The target was a DUF6265 domain-containing protein from Sphingomonadales.

Target sequence: MRLLPATLLLLATLAAGPATAQETRSAPPGHQPPPAQVAQLGWLAGSWVGEGIDGAPASETYSAPAGGIVAGHFVQTDGAGSVAFMEVVQIAQAGESLVYRLKHFGADLTGWEDKEQVVSFPLVAAEDGALYFDGLTLRRDGPDGLLSAVLVRGDDGTTQEYVFRYRRTAGG

Starting minibinder: PTIDVSKMSIGDMIVMYVLIAKLREKYGPNLDNVDEPDEEGLTEEDLRVLKRRFPYWADVKKKFGNQ

The two are predicted to dock like this:
């Protein structure tokens, strides 16, 4: 199947539905991150697999909370068993609130960001089983599902929301 | 002119890494022998980012061709 649709209404080759702020939230100006504790993120722990960008498999894995953090990673494949890119992730206690941090890597662990540069998403809202960081959402999606969504900006100023609908796996 | 990959936005980097992975699936892990990839299997967004960031295929191969 050739992927030459009009730019936008069809998004069948992406993991995302229509790209809206429906899943991700932005902090309004002057917003203060709400109270939340890393120790309460046990529900996120485990391995989560599903379709990612252009329908190719993706996964996220999160540790149990320890030492003021949840550590994790994200892997995007090309659909043929190779890795396109990956992320190393940390959800950390930031004062009385949370921050989601990550760095991007190619399949060989060559990094995208400079040594001291980290991509950060401060918390905007927390609900039972849902964390809304500024441009990044993690929420339960049924009893064995996790929805992960992120809003990214291209060099031309356009934004794209990627939505990953995962199921928990046994790991392994 | 050659584009410095270290200064690309995250969104364009995502598209390029996924695109390069697709090309390696199609043509093998070493893209040096690919003169110009055909457009079959690439989305319109793949092509838009490719042409905008790397107007010369030689620059793509220099940055990504041996990965």
């Amino acid at each position: 199947m050739r992927l030459l649709p009009a730019t936008l209404l069809l998004l069948a080759t992406l993991a995302a539905g229509p790209a809206t702020a429906q899943e991700t939230r932005s902090a309004p100006p002057g917003h203060q991150p709400p109270p939340a504790q890393v120790a309460q993120l046990g529900w996120l722990a485990g391995s989560w697999v599903g379709e990612g960008i252009d329908g190719a498999p993706a996964s996220e894995t999160y540790s149990a909370p320890a030492g003021g953090i949840v550590a994790g990673h994200f892997v995007q494949t090309d659909g043929a068993g190779s890795v396109a890119f990956m992320e190393v992730v940390q959800i950390a206690q930031a004062g009385e609130s949370l921050v989601y941090r990550l760095k991007h890597f190619g399949a060989d662990l060559t990094g995208w960001e400079d040594k001291e540069q980290v991509v950060s998403f401060p918390l905007v809202a927390a609900e039972d089983g849902a964390l809304y960081f500024d441009g990044l959402t993690l929420r339960r999606d049924g009893p064995d599902g996790l929805l992960s969504a992120v809003l990214v900006r291209g060099d031309d100023g356009t934004t794209q929301e990627y939505v990953f609908r995962y199921r928990r796996t046994a790991g392994g | 002119p050659t584009i410095d990959v270290s200064k690309m936005s995250i969104g364009d980097m995502i598209v390029m890494y996924v695109l390069i992975a697709k090309l390696r699936e199609k043509y093998g892990p070493n893209l040096d022998n690919v003169d110009e990839p055909d457009e079959e299997g690439l989305t319109e967004e793949d092509l838009r980012v490719l042409k905008r960031r790397f107007p010369y295929w030689a620059d793509v191969k220099k940055k990504f061709g041996n990965q």

Every structure and effect described here was computed rather than measured, with outcomes drawn from comparisons of predicted interfaces.

Should the binder carry E40L and E44F, the prediction ran, its affinity for the target would fall. Neither glutamate, E40 in a loop or E44 in helix 2, had kept any steady contact with the target. With both turned hydrophobic, the mutant could not be placed on the target with confidence, so the contacts offered no explanation. The starting sequence remained the working design.

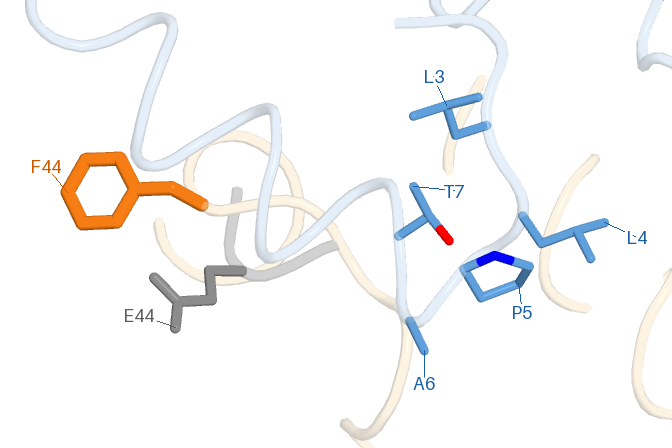
Close-up of E44F with target residues L3 to T7, showing the old side chain in gray, the new one in orange and the target in blue. In every panel, a dashed line is a polar contact in that particular model; some don't hold up in repeat predictions, and the text doesn't count them.

The V5F and E25A swaps together seemed to help predicted binding. On helix 1, the binder's E25 had rested against the target's A80 while holding its negative charge close to the target's D78. Alanine only grazed those residues, which plausibly relieved a repulsion. Loop position 5 made no lasting contact as either valine or phenylalanine, but the swaps were never separated, so neither could take sole credit. Both entered the working design.

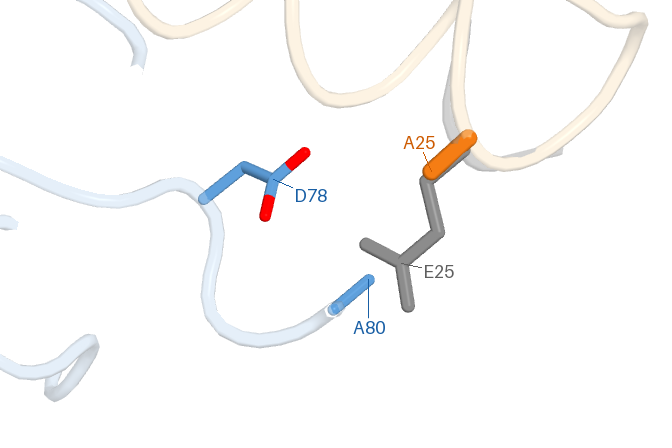
E25A beside the target's D78 and A80.

Judged against the working design, I10P with M13K conferred weaker predicted binding. At the start of helix 1, I10 had leaned on the target's H104 and V119, whereas proline merely brushed H104 and W112. The new K13 stayed against the target's W112 and hydrogen-bonded to its backbone. Nearby, however, the binder's S9 lost its packing against target G154 and D155, and its G11 lost a backbone hydrogen bond to target R153, suggesting that the pair had unsettled this end of the helix.

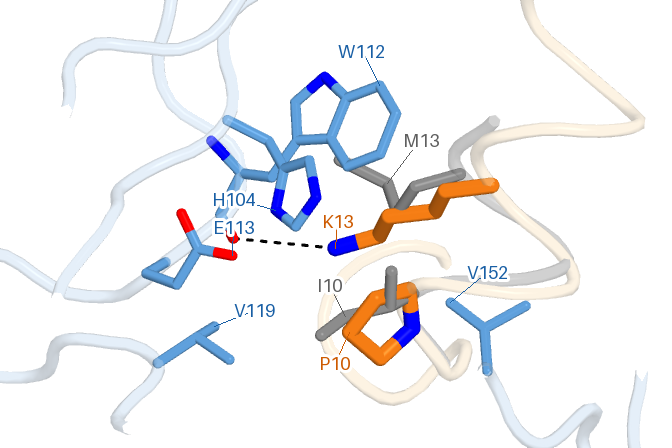
I10P and M13K with target residues H104, W112, E113, V119 and V152.

With D46N in the binder, affinity was predicted to rise. The aspartate on helix 2 had sat close to the target's D54, one negative charge facing another. Asparagine, nearly the same size but neutral and able to donate a hydrogen bond, bonded to D54 instead, apparently turning a repulsion into an attraction. The binder's R52 also gained a salt bridge to the target's D156. This swap was carried forward.

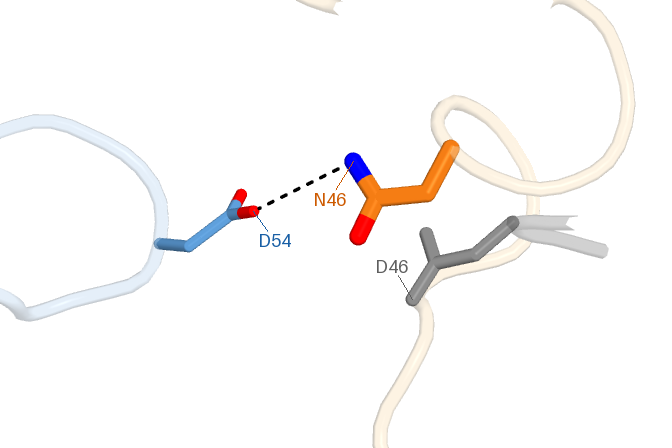
D46N beside the target's D54, with the old binder laid onto the new pose.

The Y17A and V60A pair seemed to hurt predicted binding badly. From helix 1, Y17 had spread across the target's A84, F85, G106 and W112 and hydrogen-bonded to W112. Alanine still touched F85 and W112 but gave up the rest. Position 60, in helix 3, had no steady contact before or after, which made the missing ring the more obvious suspect, although this mutant alone could not establish that.

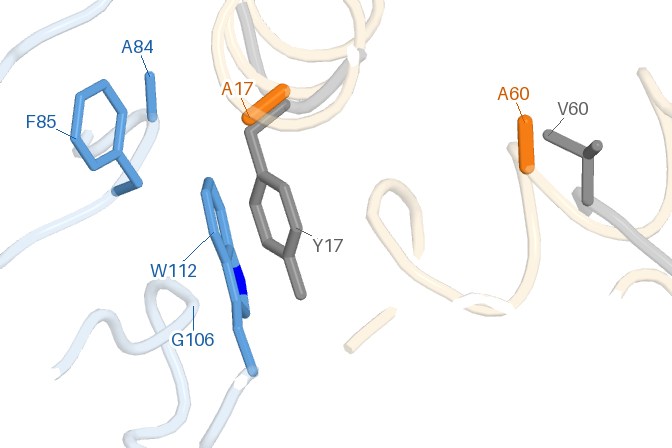
Y17A and V60A, shown with the target's A84, F85, G106 and W112.

Set against the working design, Y17A combined with A21S gave diminished binding in the model. Position 17 shed the same contacts as before. One helical turn along, S21 preserved alanine's packing against the target's D78 and A84 and added a hydrogen bond to D78. Elsewhere, the binder's V18 came off target F85, and its E45 ended up near the like-charged target D54. The new bond was evidently not enough to offset these changes.

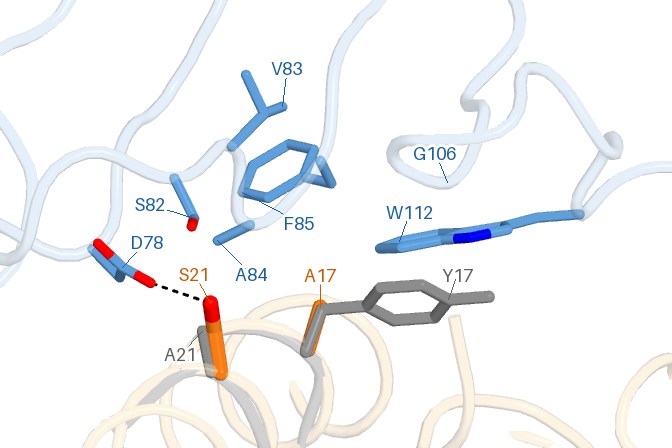
Y17A and A21S among target residues including D78, A84, F85 and W112.

Were the binder to carry A21S alone, its affinity was expected to hold roughly steady. Serine again sat against the target's D78 and A84 and offered its hydroxyl to D78. Polar groups must give up bonds with water in order to bond with each other, which may be why the extra contact brought no clear gain. The working design kept its alanine.

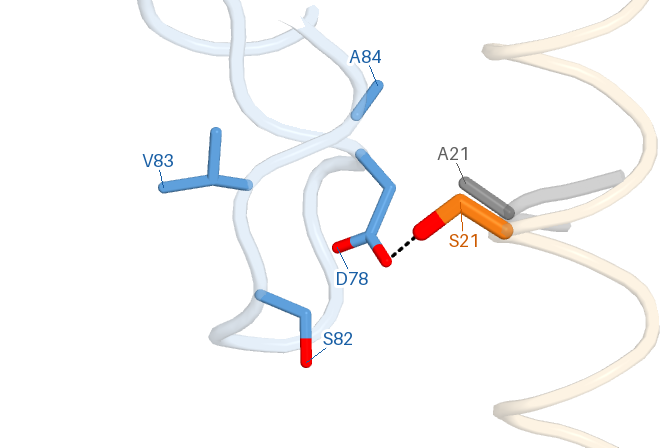
A21S with the target's D78, S82, V83 and A84.

The N46Y and Q67N swaps appeared to do serious harm to modelled binding. Tyrosine at 46 lay against the target's D54 but did not reproduce asparagine's hydrogen bond. At the binder's C terminus, Q67 had only skimmed the target's V83, A107 and D108, and N67 skimmed just D108. Trading a compact polar partner for a bulky ring looked the likelier cause, though it was not tested separately.

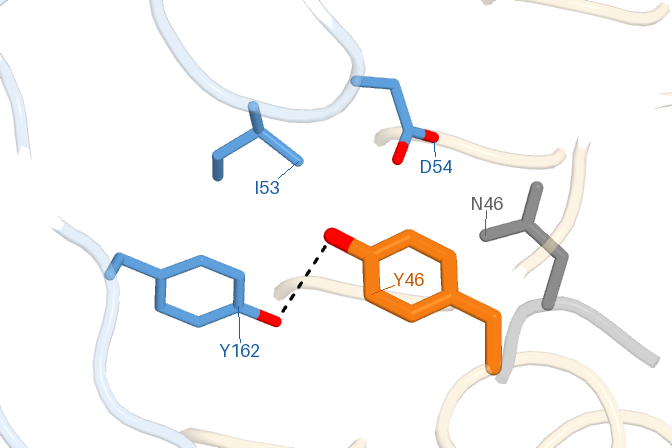
N46Y alongside the target's I53, D54 and Y162.

Compared with the working design, Y17A by itself conferred far weaker predicted binding. The hydrogen bond to the target's W112 disappeared, along with packing against A84 and G106. The losses also spread: binder I10 left target V119, binder V18 left target F85, and binder N46 no longer bonded to target D54. In this background, the tyrosine seemed to help seat the binder well beyond its own patch.

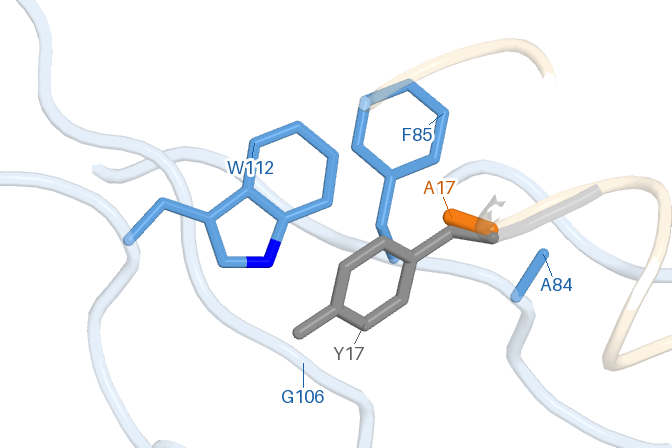
Y17A facing the target's A84, F85, G106 and W112.

If the binder took on I10R and I14S, its affinity was predicted to fall steeply. These helix 1 isoleucines had covered a largely nonpolar stretch of the target, I10 against H104 and V119, and I14 against the rings of F85, W112 and Y162. A charged arginine and a small polar serine would be poor partners for such a surface. The mutant had no reliable placement, however, so that reading rested on the old contacts alone.

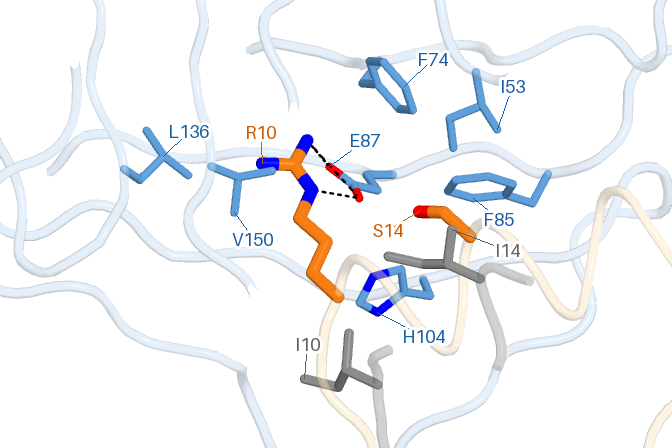
I10R and I14S with target residues including I53, F74, F85, E87 and H104.

The K22M and R52H changes seemed to cost a great deal of predicted affinity. K22 on helix 1 had formed a salt bridge with the target's D54, and R52 on helix 2 had done the same with the target's D156. Methionine scarcely reached D54 or D78, and histidine held no steady contact. Removing positive charge opposite these acidic loops probably explained the drop, but the share owed to each swap was unknown.

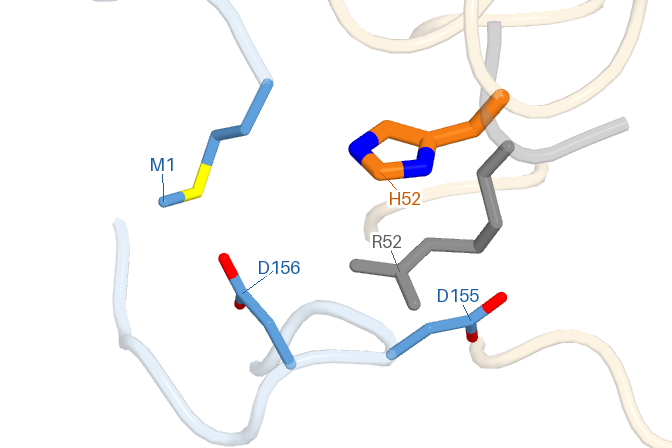
R52H with the target's M1, D155 and D156.

Judged against the working design, I10V with R53Y conferred improved predicted binding. The shorter valine stayed on the target's H104 but no longer reached V119, while tyrosine on helix 2 replaced a salt bridge to the target's D155 with a hydrogen bond. The binder's R48 came to rest on target D156 as its R52 lost the salt bridge there, and its A21 drew away from target D78. This mixed exchange did not clearly explain the gain or single out either swap. Both joined the working design.

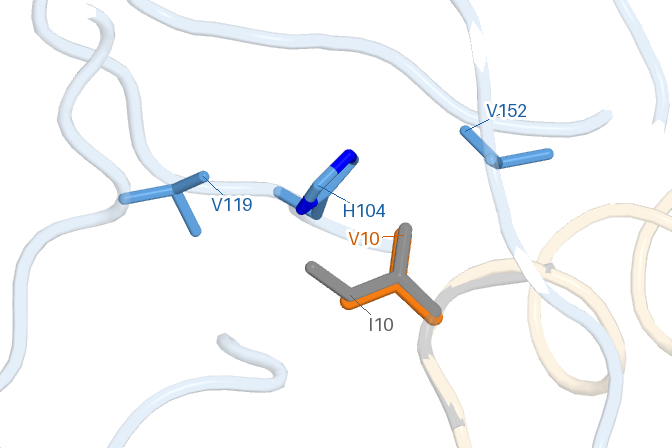
I10V near the target's H104, V119 and V152.

Should the binder carry I14F, its computed affinity would drop sharply. Phenylalanine kept the target's F85 and Y162 and reached I53 and V152, but let go of W112. The binder's S9 lost its hydrogen bond to target R153 and its packing against G154, and its V10 shifted from target H104 to V119. New contacts from binder A21 to target D78 and binder R52 to target D155 did not compensate. The larger ring may have levered the start of helix 1 out of position.

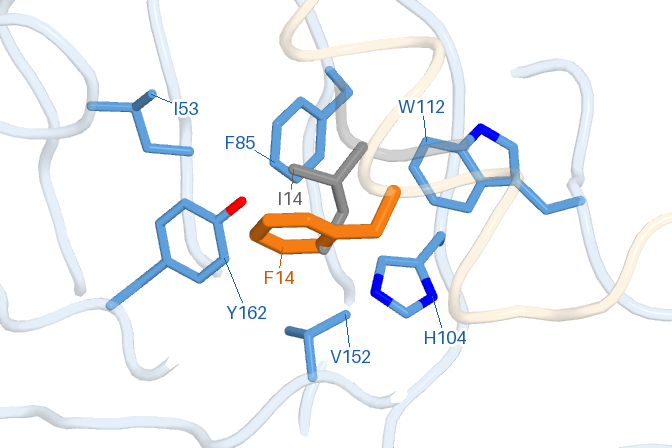
I14F among the target's I53, F85, H104, W112, V152 and Y162.

The V18Y and T43H swaps looked very damaging in the prediction. V18 on helix 1 had nestled against the target's I53, and tyrosine extended from there to the acidic D54 and D78. In the binder's loop, H43 hydrogen-bonded to target D54, which threonine had simply touched. Binder E45 picked up target Q160, while binder R48 left target D156. Crowding by the tyrosine was a reasonable guess, but the contacts did not settle which swap was responsible.

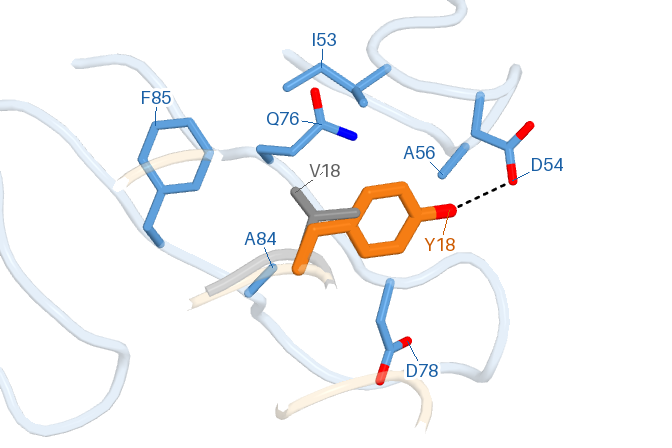
V18Y with target residues including I53, D54, Q76, D78 and F85.

Relative to the working design, M13I gave poorer modelled binding. Both side chains lay against the target's W112, and the binder's F5, M8 and K63 now touched that tryptophan too. Yet the binder's I14 lost target W112 and Y162, and its Y17 lost the hydrogen bond to W112. Isoleucine branches close to the backbone and is less pliable than methionine, so it may have changed how helix 1 met the ring.

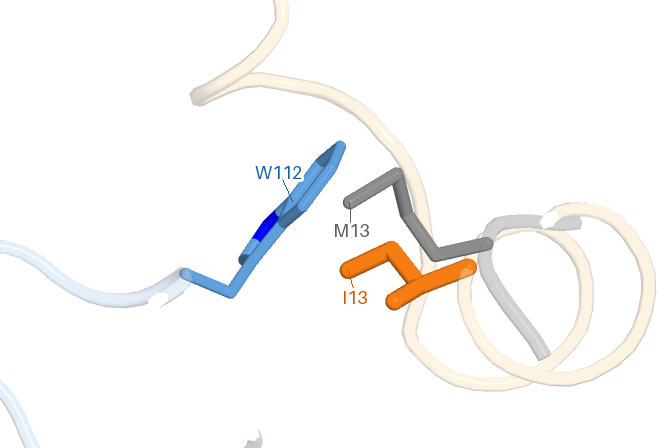
M13I beside the target's W112.

With K7S and Y17A in the binder, affinity was predicted to stay about level. Loop position 7 only grazed the target's D155 as either residue. A17 retained the target's F85 and W112 while losing G106 and the hydrogen bond to W112, much as in the earlier mutants that had fared poorly. The contacts did not explain this tolerance, which could have come from K7S or from the background now containing V10 and Y53. Neither swap was kept.

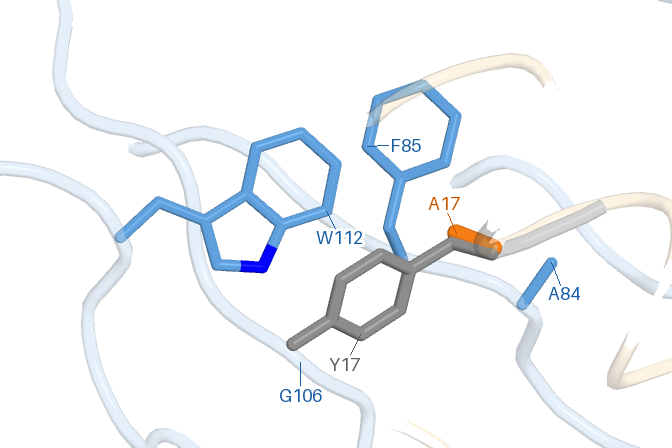
Y17A with target residues A84, F85, G106 and W112.

The S9Y change seemed to hurt predicted binding. Just ahead of helix 1, serine had tucked against the target's G154 and D155, hydrogen-bonding to the backbone of R153 and D155 and to the D155 side chain. Tyrosine lay along the same segment but made none of those bonds. A small hydroxyl-bearing residue apparently suited this close approach, whereas tyrosine held its hydroxyl too far out.

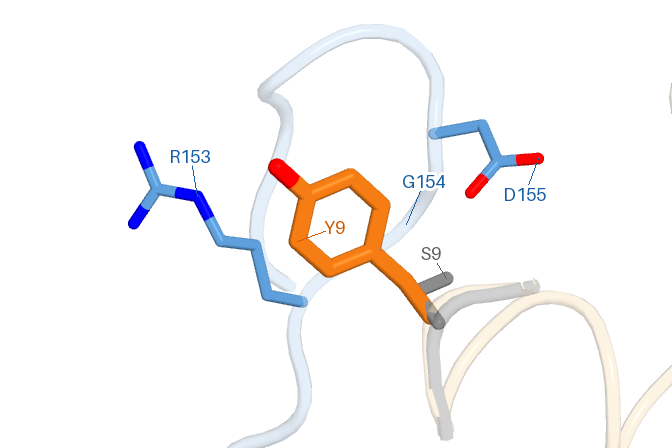
S9Y along the target's R153, G154 and D155.

Weighed against the working design, I14L with Y17H conferred much weaker predicted binding. Leucine touched the same target residues as isoleucine, namely F85, W112 and Y162. Histidine kept F85 and W112 but lost G106 and the hydrogen bond to W112, while the binder's A21 regained target D78. The smaller ring, the altered branching at 14, or both could have spoiled the fit.

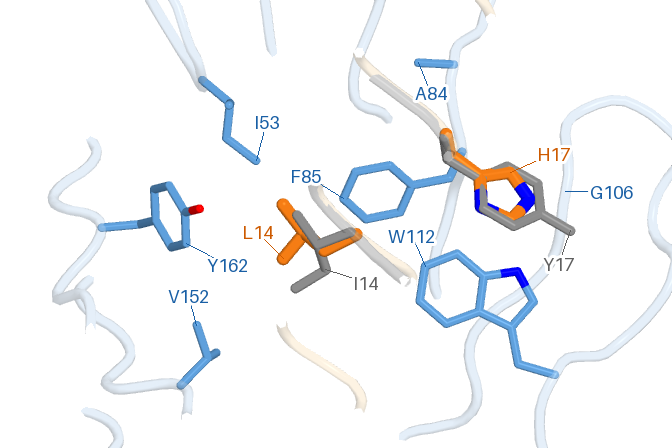
I14L and Y17H with target residues including F85, G106, W112 and Y162.

Were the binder to carry T43K, its affinity was expected to fall. The lysine in this loop rested on the target's D54 as threonine had, without forming a salt bridge. The binder's A21 touched target D78 again, but its N46 lost the hydrogen bond to D54. The longer side chain may have disturbed an existing partner of that aspartate without replacing it, and the swap was dropped.

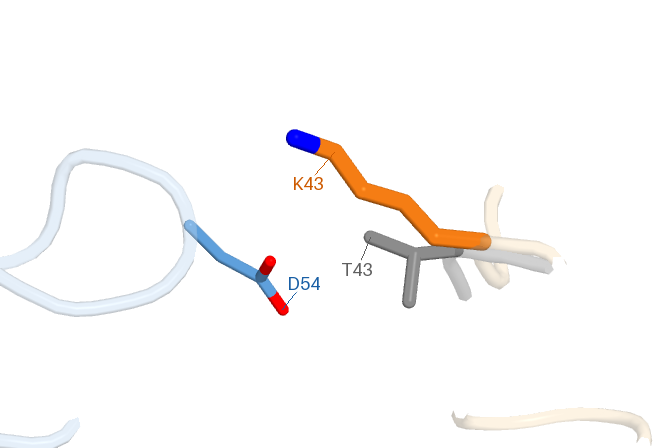
T43K next to the target's D54.

The best design therefore carried V5F, I10V, E25A, D46N and R53Y. It was predicted to bind far better than the starting minibinder, through a confidently modelled interface.

Final sequence: PTIDFSKMSVGDMIVMYVLIAKLRAKYGPNLDNVDEPDEEGLTEENLRVLKRYFPYWADVKKKFGNQ

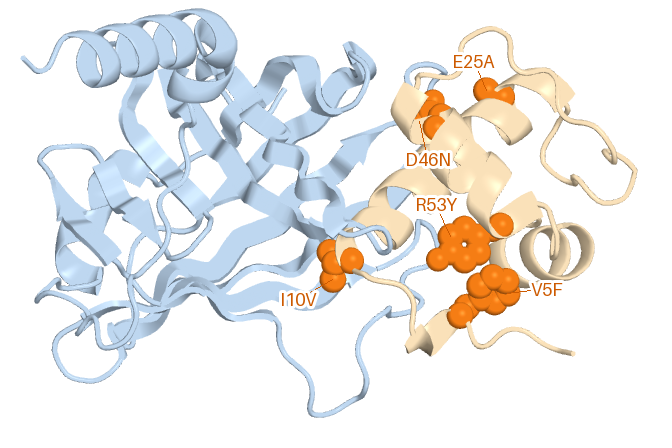
The whole final complex, with the target in pale blue, the binder in pale orange and the side chains that differ from the start as orange spheres.

Taken together, the predictions favored a binder whose helix 1 fitted closely against the target's aromatic and aliphatic side chains. At its start, the small S9 and G11 hydrogen-bonded to the target segment from R153 to D155. Moderately sized nonpolar residues followed: V10 on target H104, a flexible M13 on target W112, I14 among target F85, W112 and Y162, and V18 on target I53. Tyrosine was the safest choice at binder position 17, supplying both a ring and a hydrogen bond to target W112, although one mutant tolerated its loss. Position 21 accepted either alanine or serine.

Around that core, the predictions favored positive or neutral hydrogen-bonding partners for the target's acidic loops. The binder's K22 and N46 served target D54, with threonine preferred to lysine at 43, while its R48, R52 and Y53 met target D155 and D156. They argued against an acid at binder position 46, and perhaps at 25, against removing the charges at 22 and 52 together, and against making both 10 and 14 polar. They also disfavored the bulky aromatics tried at 9 and 14, and probably at 18 and 46, even where the larger side chain reached more of the target.